A face made of helices offers a binder an awkward mixture of surfaces: small nonpolar patches lie among long, flexible, charged side chains, and covering the former risks stranding the latter away from water. The site considered here, on a ferritin-like domain-containing protein from the Bacteroidota/Chlorobiota group, posed this problem to a 73-residue minibinder. All structures and binding outcomes were predictions, and none was checked by experiment.

Target sequence: MKKSASKAGNGGAKSSEDDHNSKLQKLFTDELKDIYWAEKALVKAIPKMIKKATSEELIQALESHLAETEEHVNRVEEVFAELGLEPRTKKCEAMEGLIAEAESVMKDAEDGVMLDAGIIASAQKVEHYEIASYGTLRTFAQTLGLKGAVELLEQTLTEEKAADEKLTEVAESSINMQAANEE

Starting binder sequence: QPLPLEGLSAAELRVIRQMYRLFAIFDEGGDGYLSEDEFEALVVLAQRRGNFSPEYARAVIERIQEDFRRAAQ

Backbone model:
């Protein structure tokens, strides 16, 4: 009969569920820091887009989304609080690159409809990055059983999808104006 | 002219609180210093959100900047 004389609970008794949850929570936290950086960077970038935009419809869409993005920063901080963590950023290379591209478009474009088209294109790329990011974060939070975080992240995901849809509406209106103005 | 934050409606106070939060995000260094472009962008936002005169909106952002600079000392 084989004796169970090994050290209790040390080398081989660890639950694989506990190990996976610990690794998943680390990934969730790292991605949360990433989107926190991204949202703060976007709060700084949107006012520059508003200043350059010329279509009132585009300006109003950007102003509305800026207000939402400010709330998204607060909501990410609430998610950190749900985890018992202090909010911290981790540089988001993807959002930094998208913002840099948007700035390049705004620097190089002539005024008017072409500038507005470039701003819309850049803003939609940002929204799609955020949709992917929040969808992932919401799924991680679901798997971790973090019901409060799921609610917060779902609300932001819904708002980002609506912002993308609004930008599509504005873009289609702008394209119609370009067609009417001929070249 | 009175201090920018006195005698404001609830809606105007909400705008002012929004401007404080925005300033905090823009002021990454925590020293109360923004670039000229950033400062002017906040002035324009204050005007539009609060329906403030240009002069009042600027006074609001200057007051917020002063508060952040004081907190940094």
């Amino acid at each position: 009969m084989k004796k169970s004389a090994s050290k209790a609970g040390n080398g081989g008794a660890k639950s694989s569920e506990d190990d996976h949850n610990s690794k998943l929570q680390k990934l969730f936290t790292d991605e949360l820091k990433d989107i926190y950086w991204a949202e703060k960077a976007l709060v700084k970038a949107i006012p520059k887009m508003i200043k350059k935009a010329t279509s009132e419809e585009l300006i109003q869409a950007l102003e509305s989304h800026l207000a939402e993005t400010e709330e998204h920063v607060n909501r990410v901080e609430e998610v950190f609080a749900e985890l018992g963590l202090e909010p911290r950023t981790k540089k988001c290379e993807a959002m930094e690159g998208l913002i840099a591209e948007a700035e390049s478009v705004m620097k190089d474009a002539e005024d008017g409809v072409m500038l507005d088209a470039g701003i819309i294109a850049s803003a939609q790329k940002v929204e799609h990055y955020e949709i992917a990011s929040y969808g992932t974060l919401r799924t991680f939070a679901q798997t971790l059983g973090l019901k409060g975080a799921v609610e917060l992240l779902e609300q932001t995901l819904t708002e980002e999808k609506a912002a993308d849809e609004k930008l599509t509406e504005v873009a289609e209106s702008s394209i119609n104006m370009q067609a009417a103005n001929e070249e | 002219q009175p201090l920018p934050l006195e005698g404001l409606s609830a809606a105007e106070l909400r705008v002012i609180r929004q401007m404080y939060r925005l300033f905090a995000i823009f002021d990454e260094g925590g020293d109360g210093y923004l670039s000229e472009d950033e400062f002017e962008a906040l002035v324009v936002l204050a005007q539009r959100r609060g329906n403030f005169s240009p002069e009042y909106a600027r006074a609001v952002i200057e007051r917020i900047q002063e508060d952040f600079r004081r907190a940094a000392q």

The binder's first helix lay against target Lys40, Val43, Lys44, Pro47, Glu70 and Val73. Its second helix met target Lys44, Leu66 and the acidic Glu56, Glu63 and Glu70. Each mutant carried one change to the binder and was compared with the parent sequence, meaning the best design up to that point.

Phe26→Arg, in the first helix, made predicted binding far weaker. The phenyl ring had rested on target Val43, Lys44 and Pro47, whereas the mutant could not be placed reliably. A positive charge probably suited neither this nonpolar patch nor the lysine beside it.

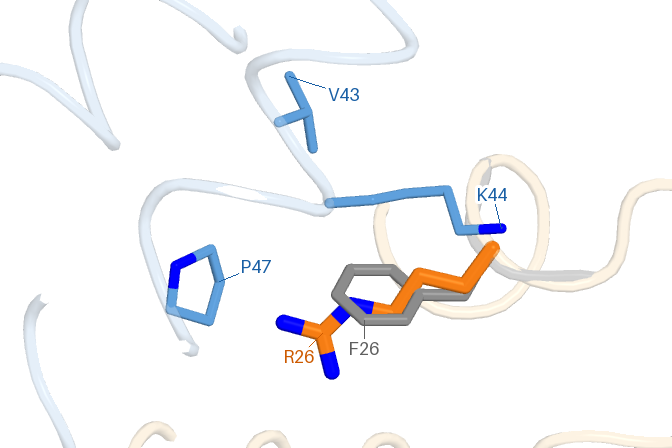
Phe26→Arg, overlaid on the parent's pose, with the old side chain gray, the new one orange and target Val43, Lys44 and Pro47 blue. These views use one predicted model apiece and draw its polar contacts as dashes; some don't hold up in repeat predictions, and the text doesn't count them.

Leu22→Val, one turn earlier, scored level with the parent sequence. Both side chains lay against target Glu70, so the shorter one apparently gave up little, but it added no contact. Leucine stayed.

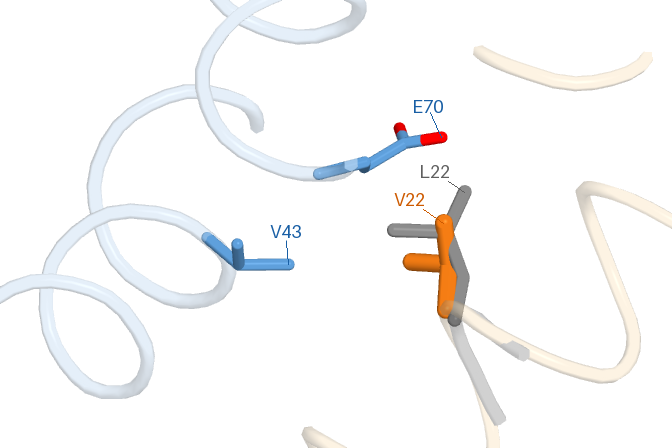
Leu22→Val beside target Val43 and Glu70.

Phe26→Leu came out behind in the prediction. Leucine preserved the nonpolar character of the ring that had covered target Val43, Lys44 and Pro47, yet no dependable binding arrangement emerged. Hydrophobicity alone seemed insufficient here.

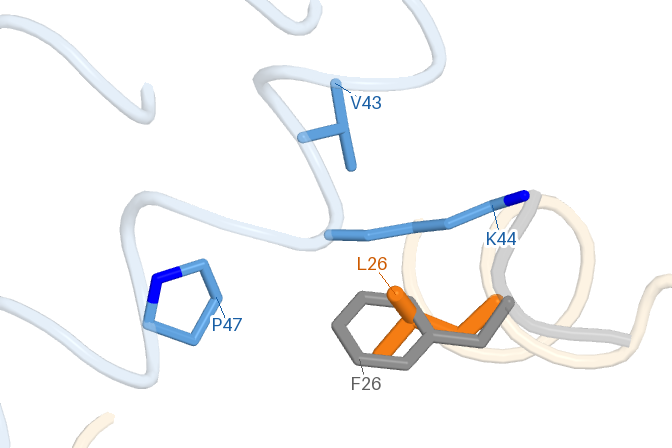
Phe26→Leu with target Val43, Lys44 and Pro47.

Phe26→Met was expected to give a stronger binder. Methionine kept the contacts with target Val43 and Lys44 but left Pro47, while in the second helix Ala41 gained contact with target Lys48, and Val44 with target Lys51. The slimmer, flexible chain may have let that helix settle closer. This mutant became the parent sequence.

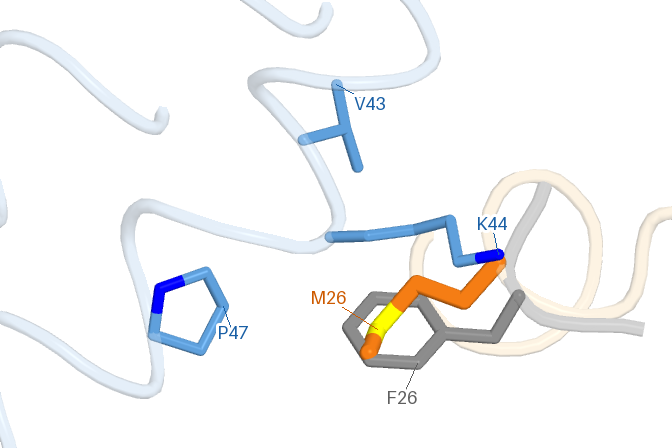
Phe26→Met with target Val43, Lys44 and Pro47.

Arg48→Glu, in the second helix, scored far below the parent. Arginine had formed salt bridges with target Glu56 and Glu63 and lain against Ile59 and Glu63; with glutamate, the binder's position became uncertain. Reversing the charge presumably turned attraction into repulsion.

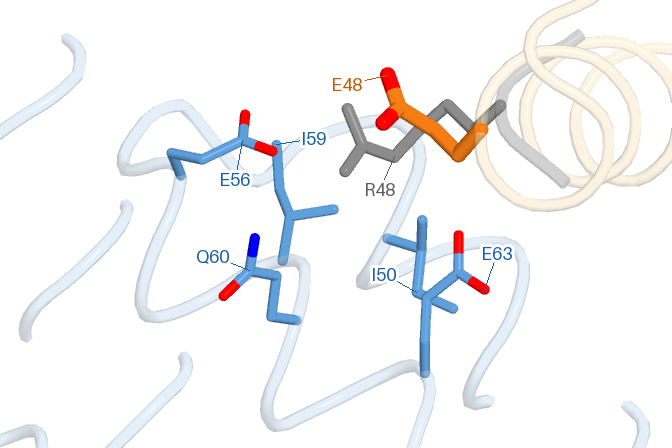
Arg48→Glu among target Ile50, Glu56, Ile59, Gln60 and Glu63.

With Glu40→Val, predicted binding was much weaker. This second-helix glutamate had leaned on target Lys51, and the mutant found no convincing placement. Although no salt bridge had been evident, the negative charge may have complemented the lysine. Valine's poorer tendency to form helices could also have contributed.

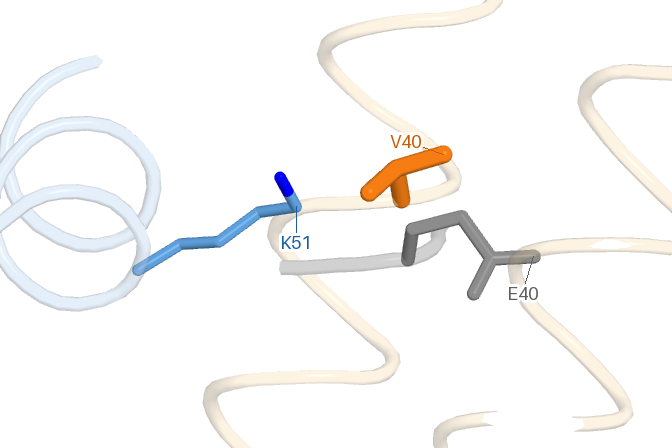
Glu40→Val next to target Lys51.

Arg48→Lys fell far behind in the prediction. The charge was conserved, but the salt bridges to target Glu56 and Glu63 disappeared, and lysine only grazed Ile59 and Glu63. A new contact between binder Ile25 and target Val73 did not compensate. Arginine's longer reach and broad guanidinium group, which can donate hydrogen bonds in several directions, were probably needed to span the acids.

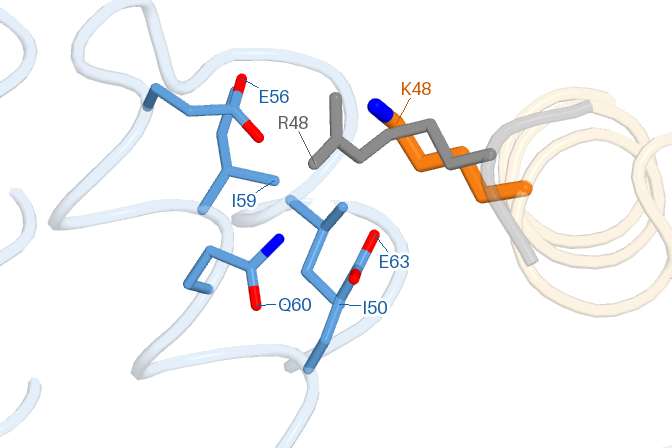
Arg48→Lys among target Ile50, Glu56, Ile59, Gln60 and Glu63.

Asp37→Leu was expected to make a weaker binder. Aspartate, early in the second helix, had only brushed target Lys48, whereas leucine pressed against both Lys48 and Lys51. The added contact may have been worth less than a negative charge near those lysines.

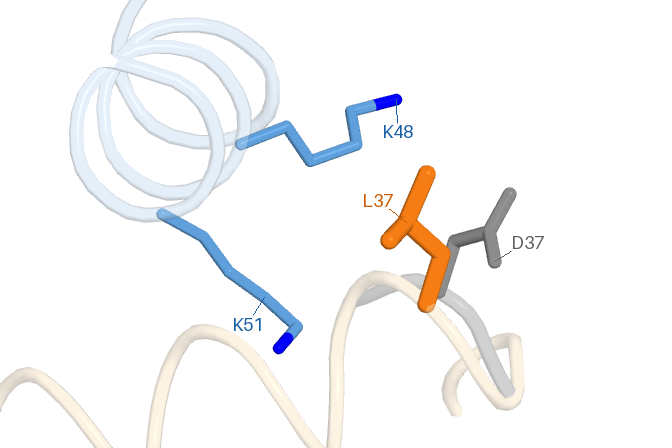
Asp37→Leu beside target Lys48 and Lys51.

Ala41→Val scored well below the parent. Alanine had sat against target Pro47, Lys48 and Lys51; valine lost Lys48. Binder Val44 also parted from target Lys51, and Arg48 from target Ile59, although Arg21 gained a salt bridge to target Glu77. The extra bulk seemed to wedge the second helix away.

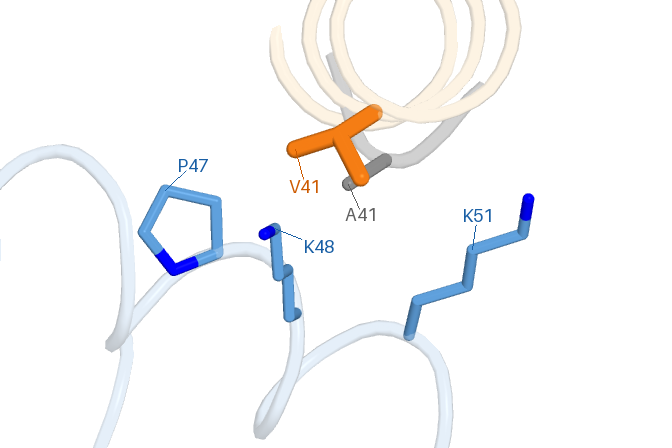
Ala41→Val against target Pro47, Lys48 and Lys51.

Met26→Ile came out ahead in the prediction and was carried forward. Isoleucine touched the same target residues, Val43 and Lys44, while binder Asp37 now rested on target Lys48 and Glu38 on target Lys44. Since its isomer leucine had fared poorly, shape was the likely distinction: branching next to the backbone may have placed nonpolar bulk where this patch could accept it.

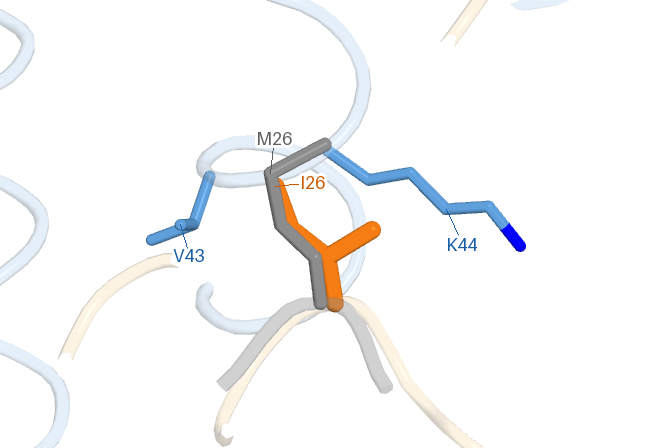
Met26→Ile beside target Val43 and Lys44.

Leu22→Tyr left predicted binding far weaker. Where leucine had met only target Glu70, tyrosine spread over Val43, Pro47, Leu66 and Glu70 and hydrogen-bonded to the backbone of Val43. Binder Ile25 also reached target Glu70, but Asp37 and Glu40 lost their contacts with target Lys48 and Lys51, respectively. The large ring may have made its own contacts at the expense of the second helix.

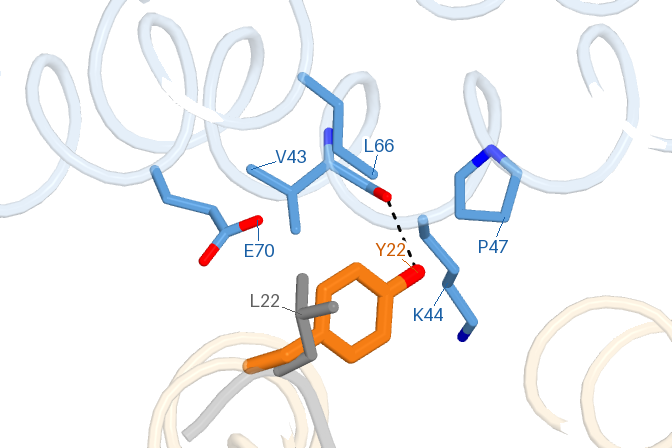
Leu22→Tyr amid target Val43, Lys44, Pro47, Leu66 and Glu70.

Leu22→Ile scored above the parent sequence and replaced it. Isoleucine retained target Glu70 and added Val43. Along the same helix, Ile25 gained target Val73, and Arg21 formed a hydrogen bond to target Asn74 and a salt bridge to Glu77. Isoleucine apparently combined valine's branching with enough length to reach the nonpolar patch, without tyrosine's bulk.

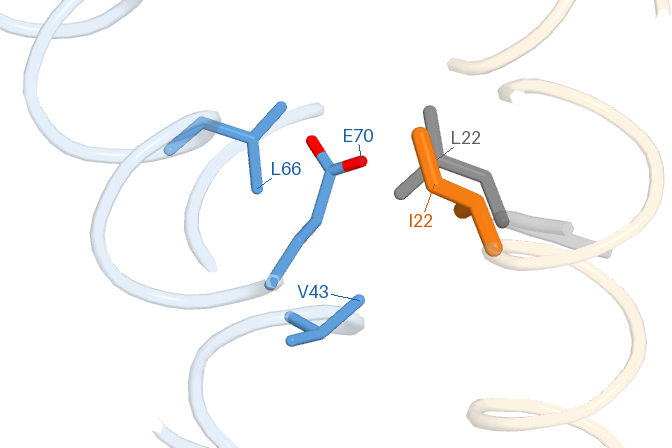
Leu22→Ile with target Val43, Leu66 and Glu70.

Ile26→Phe, restoring the original residue, was expected to give a much weaker binder. The ring added target Pro47 to Val43 and Lys44, but binder Leu42 lost its own contact with that proline. Ile25 also left target Val73, and Glu38 lost its packing against target Lys44. Phenylalanine seemed to crowd out its neighbours.

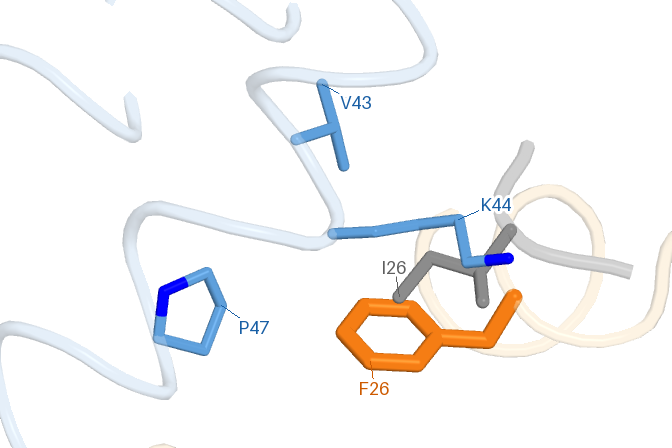
Ile26→Phe with target Val43, Lys44 and Pro47.

Ala41→Leu came out far behind in the prediction. Leucine touched target Lys51 as well as alanine's current partners, Pro47 and Lys48, but binder Ile22, Glu38 and Leu42 lost their packing against target Val43, Lys44 and Pro47, respectively. As with valine, the likely cause was too little room where the helices approached each other.

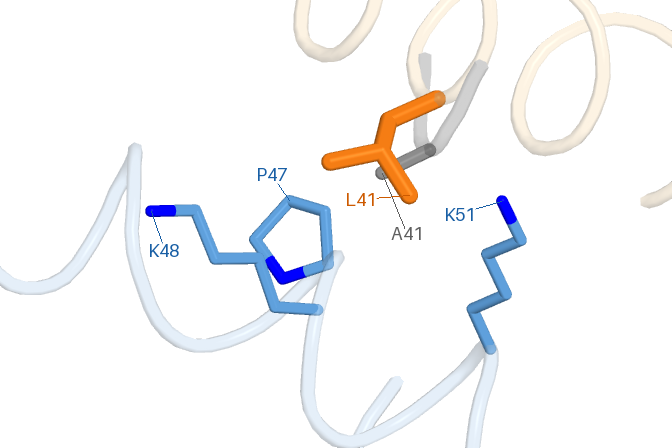
Ala41→Leu against target Pro47, Lys48 and Lys51.

For Ile61→Arg, in the third helix, predicted binding was weaker. Neither residue made lasting contact with the target, yet the interface shifted: binder Arg21 abandoned target Asn74 and Glu77 for Glu70, Gln18 also engaged Glu70, and Arg49 lost its salt bridge to it. No direct contact explained the result, though a disturbance of the binder's own packing was possible.

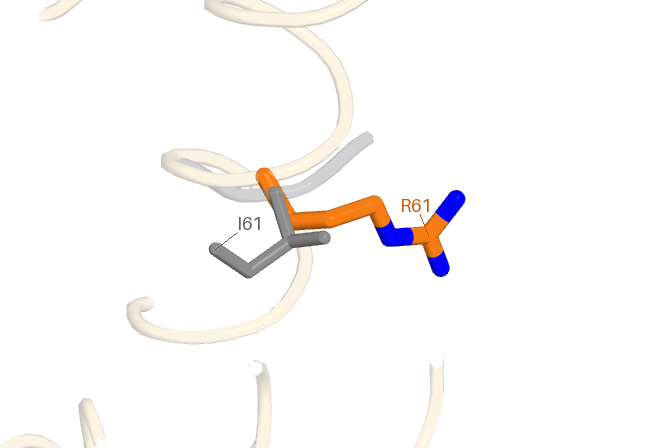
Ile61→Arg, with no target residue near enough to be shown.

Arg49→Lys, in the second helix, scored about the same as the parent and was not adopted. The salt bridge to target Glu70 was lost, and lysine merely skimmed Glu63. Binder Gln18 hydrogen-bonded to Glu70, and Arg21 moved from target Asn74 and Glu77 to form a salt bridge with it. These substitute partners may have offset the loss.

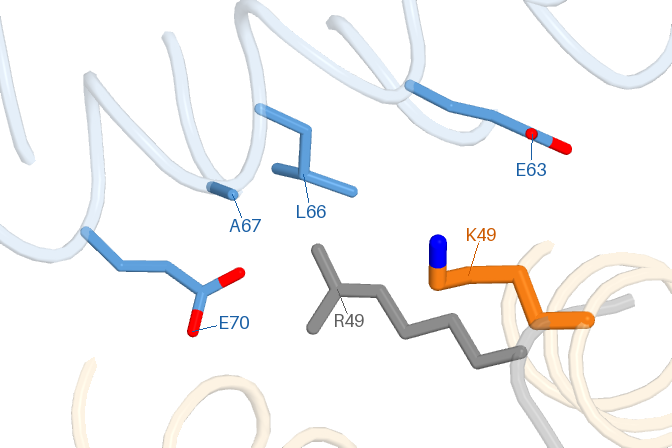
Arg49→Lys near target Glu63, Leu66, Ala67 and Glu70.

Arg48→Gln scored far below the parent. Neutral glutamine lost the salt bridges to target Glu56 and Glu63 and made only glancing contact with Ile50, Ile59 and Glu63. Binder Gln18 and Arg21 again took over target Glu70 from Arg49, with Arg21 leaving Asn74 and Glu77, and Ile22 gained target Leu66. Together with the glutamate and lysine mutants, this suggested that position 48 required both charge and arginine's geometry.

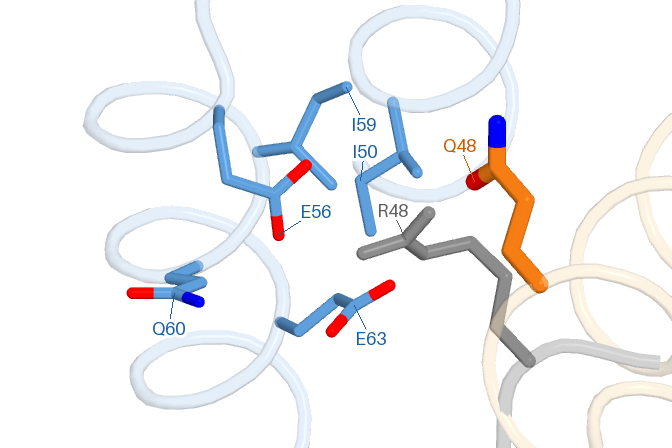
Arg48→Gln among target Ile50, Glu56, Ile59, Gln60 and Glu63.

The best design overall therefore carried Leu22→Ile and Phe26→Ile, the latter reached by way of methionine. Its interface was modelled with confidence, and it was expected to be a far stronger binder than the starting design.

Final binder sequence: QPLPLEGLSAAELRVIRQMYRIFAIIDEGGDGYLSEDEFEALVVLAQRRGNFSPEYARAVIERIQEDFRRAAQ

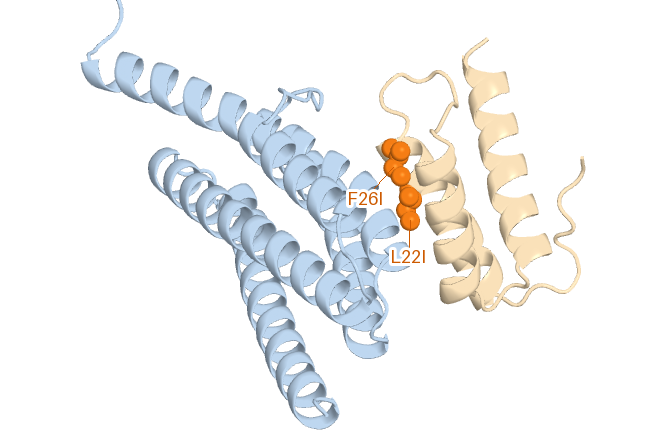
The final complex, with the target pale blue, the binder pale orange and the side chains that differ from the start as orange spheres.

The predictions favored a compact nonpolar centre bordered by complementary charges. Isoleucine was preferred at binder positions 22 and 26, both against target Val43. Ile25 extended this surface to target Lys40 and Val73, while Leu42, Val44 and Leu45 covered target Pro47, Lys51 and Leu66, respectively, though these positions were never varied. Position 41, facing target Pro47 and Lys48, favored the small alanine. At the edges, position 48 called for arginine to pair with target Glu56 and Glu63, and acidic residues were preferred at 37 and 40, near target Lys48 and Lys51. Arg21 engaged target Asn74 and Glu77, and Arg49 paired with target Glu70 but could be exchanged for lysine.

The predictions disfavored aromatic rings at 22 and 26, arginine or leucine at 26, added bulk at 41, nonpolar replacements for the two acids, and arginine at 61, away from the interface. A side chain that touched more of the target often scored worse, so the better guide was whether it let both binder helices keep their contacts.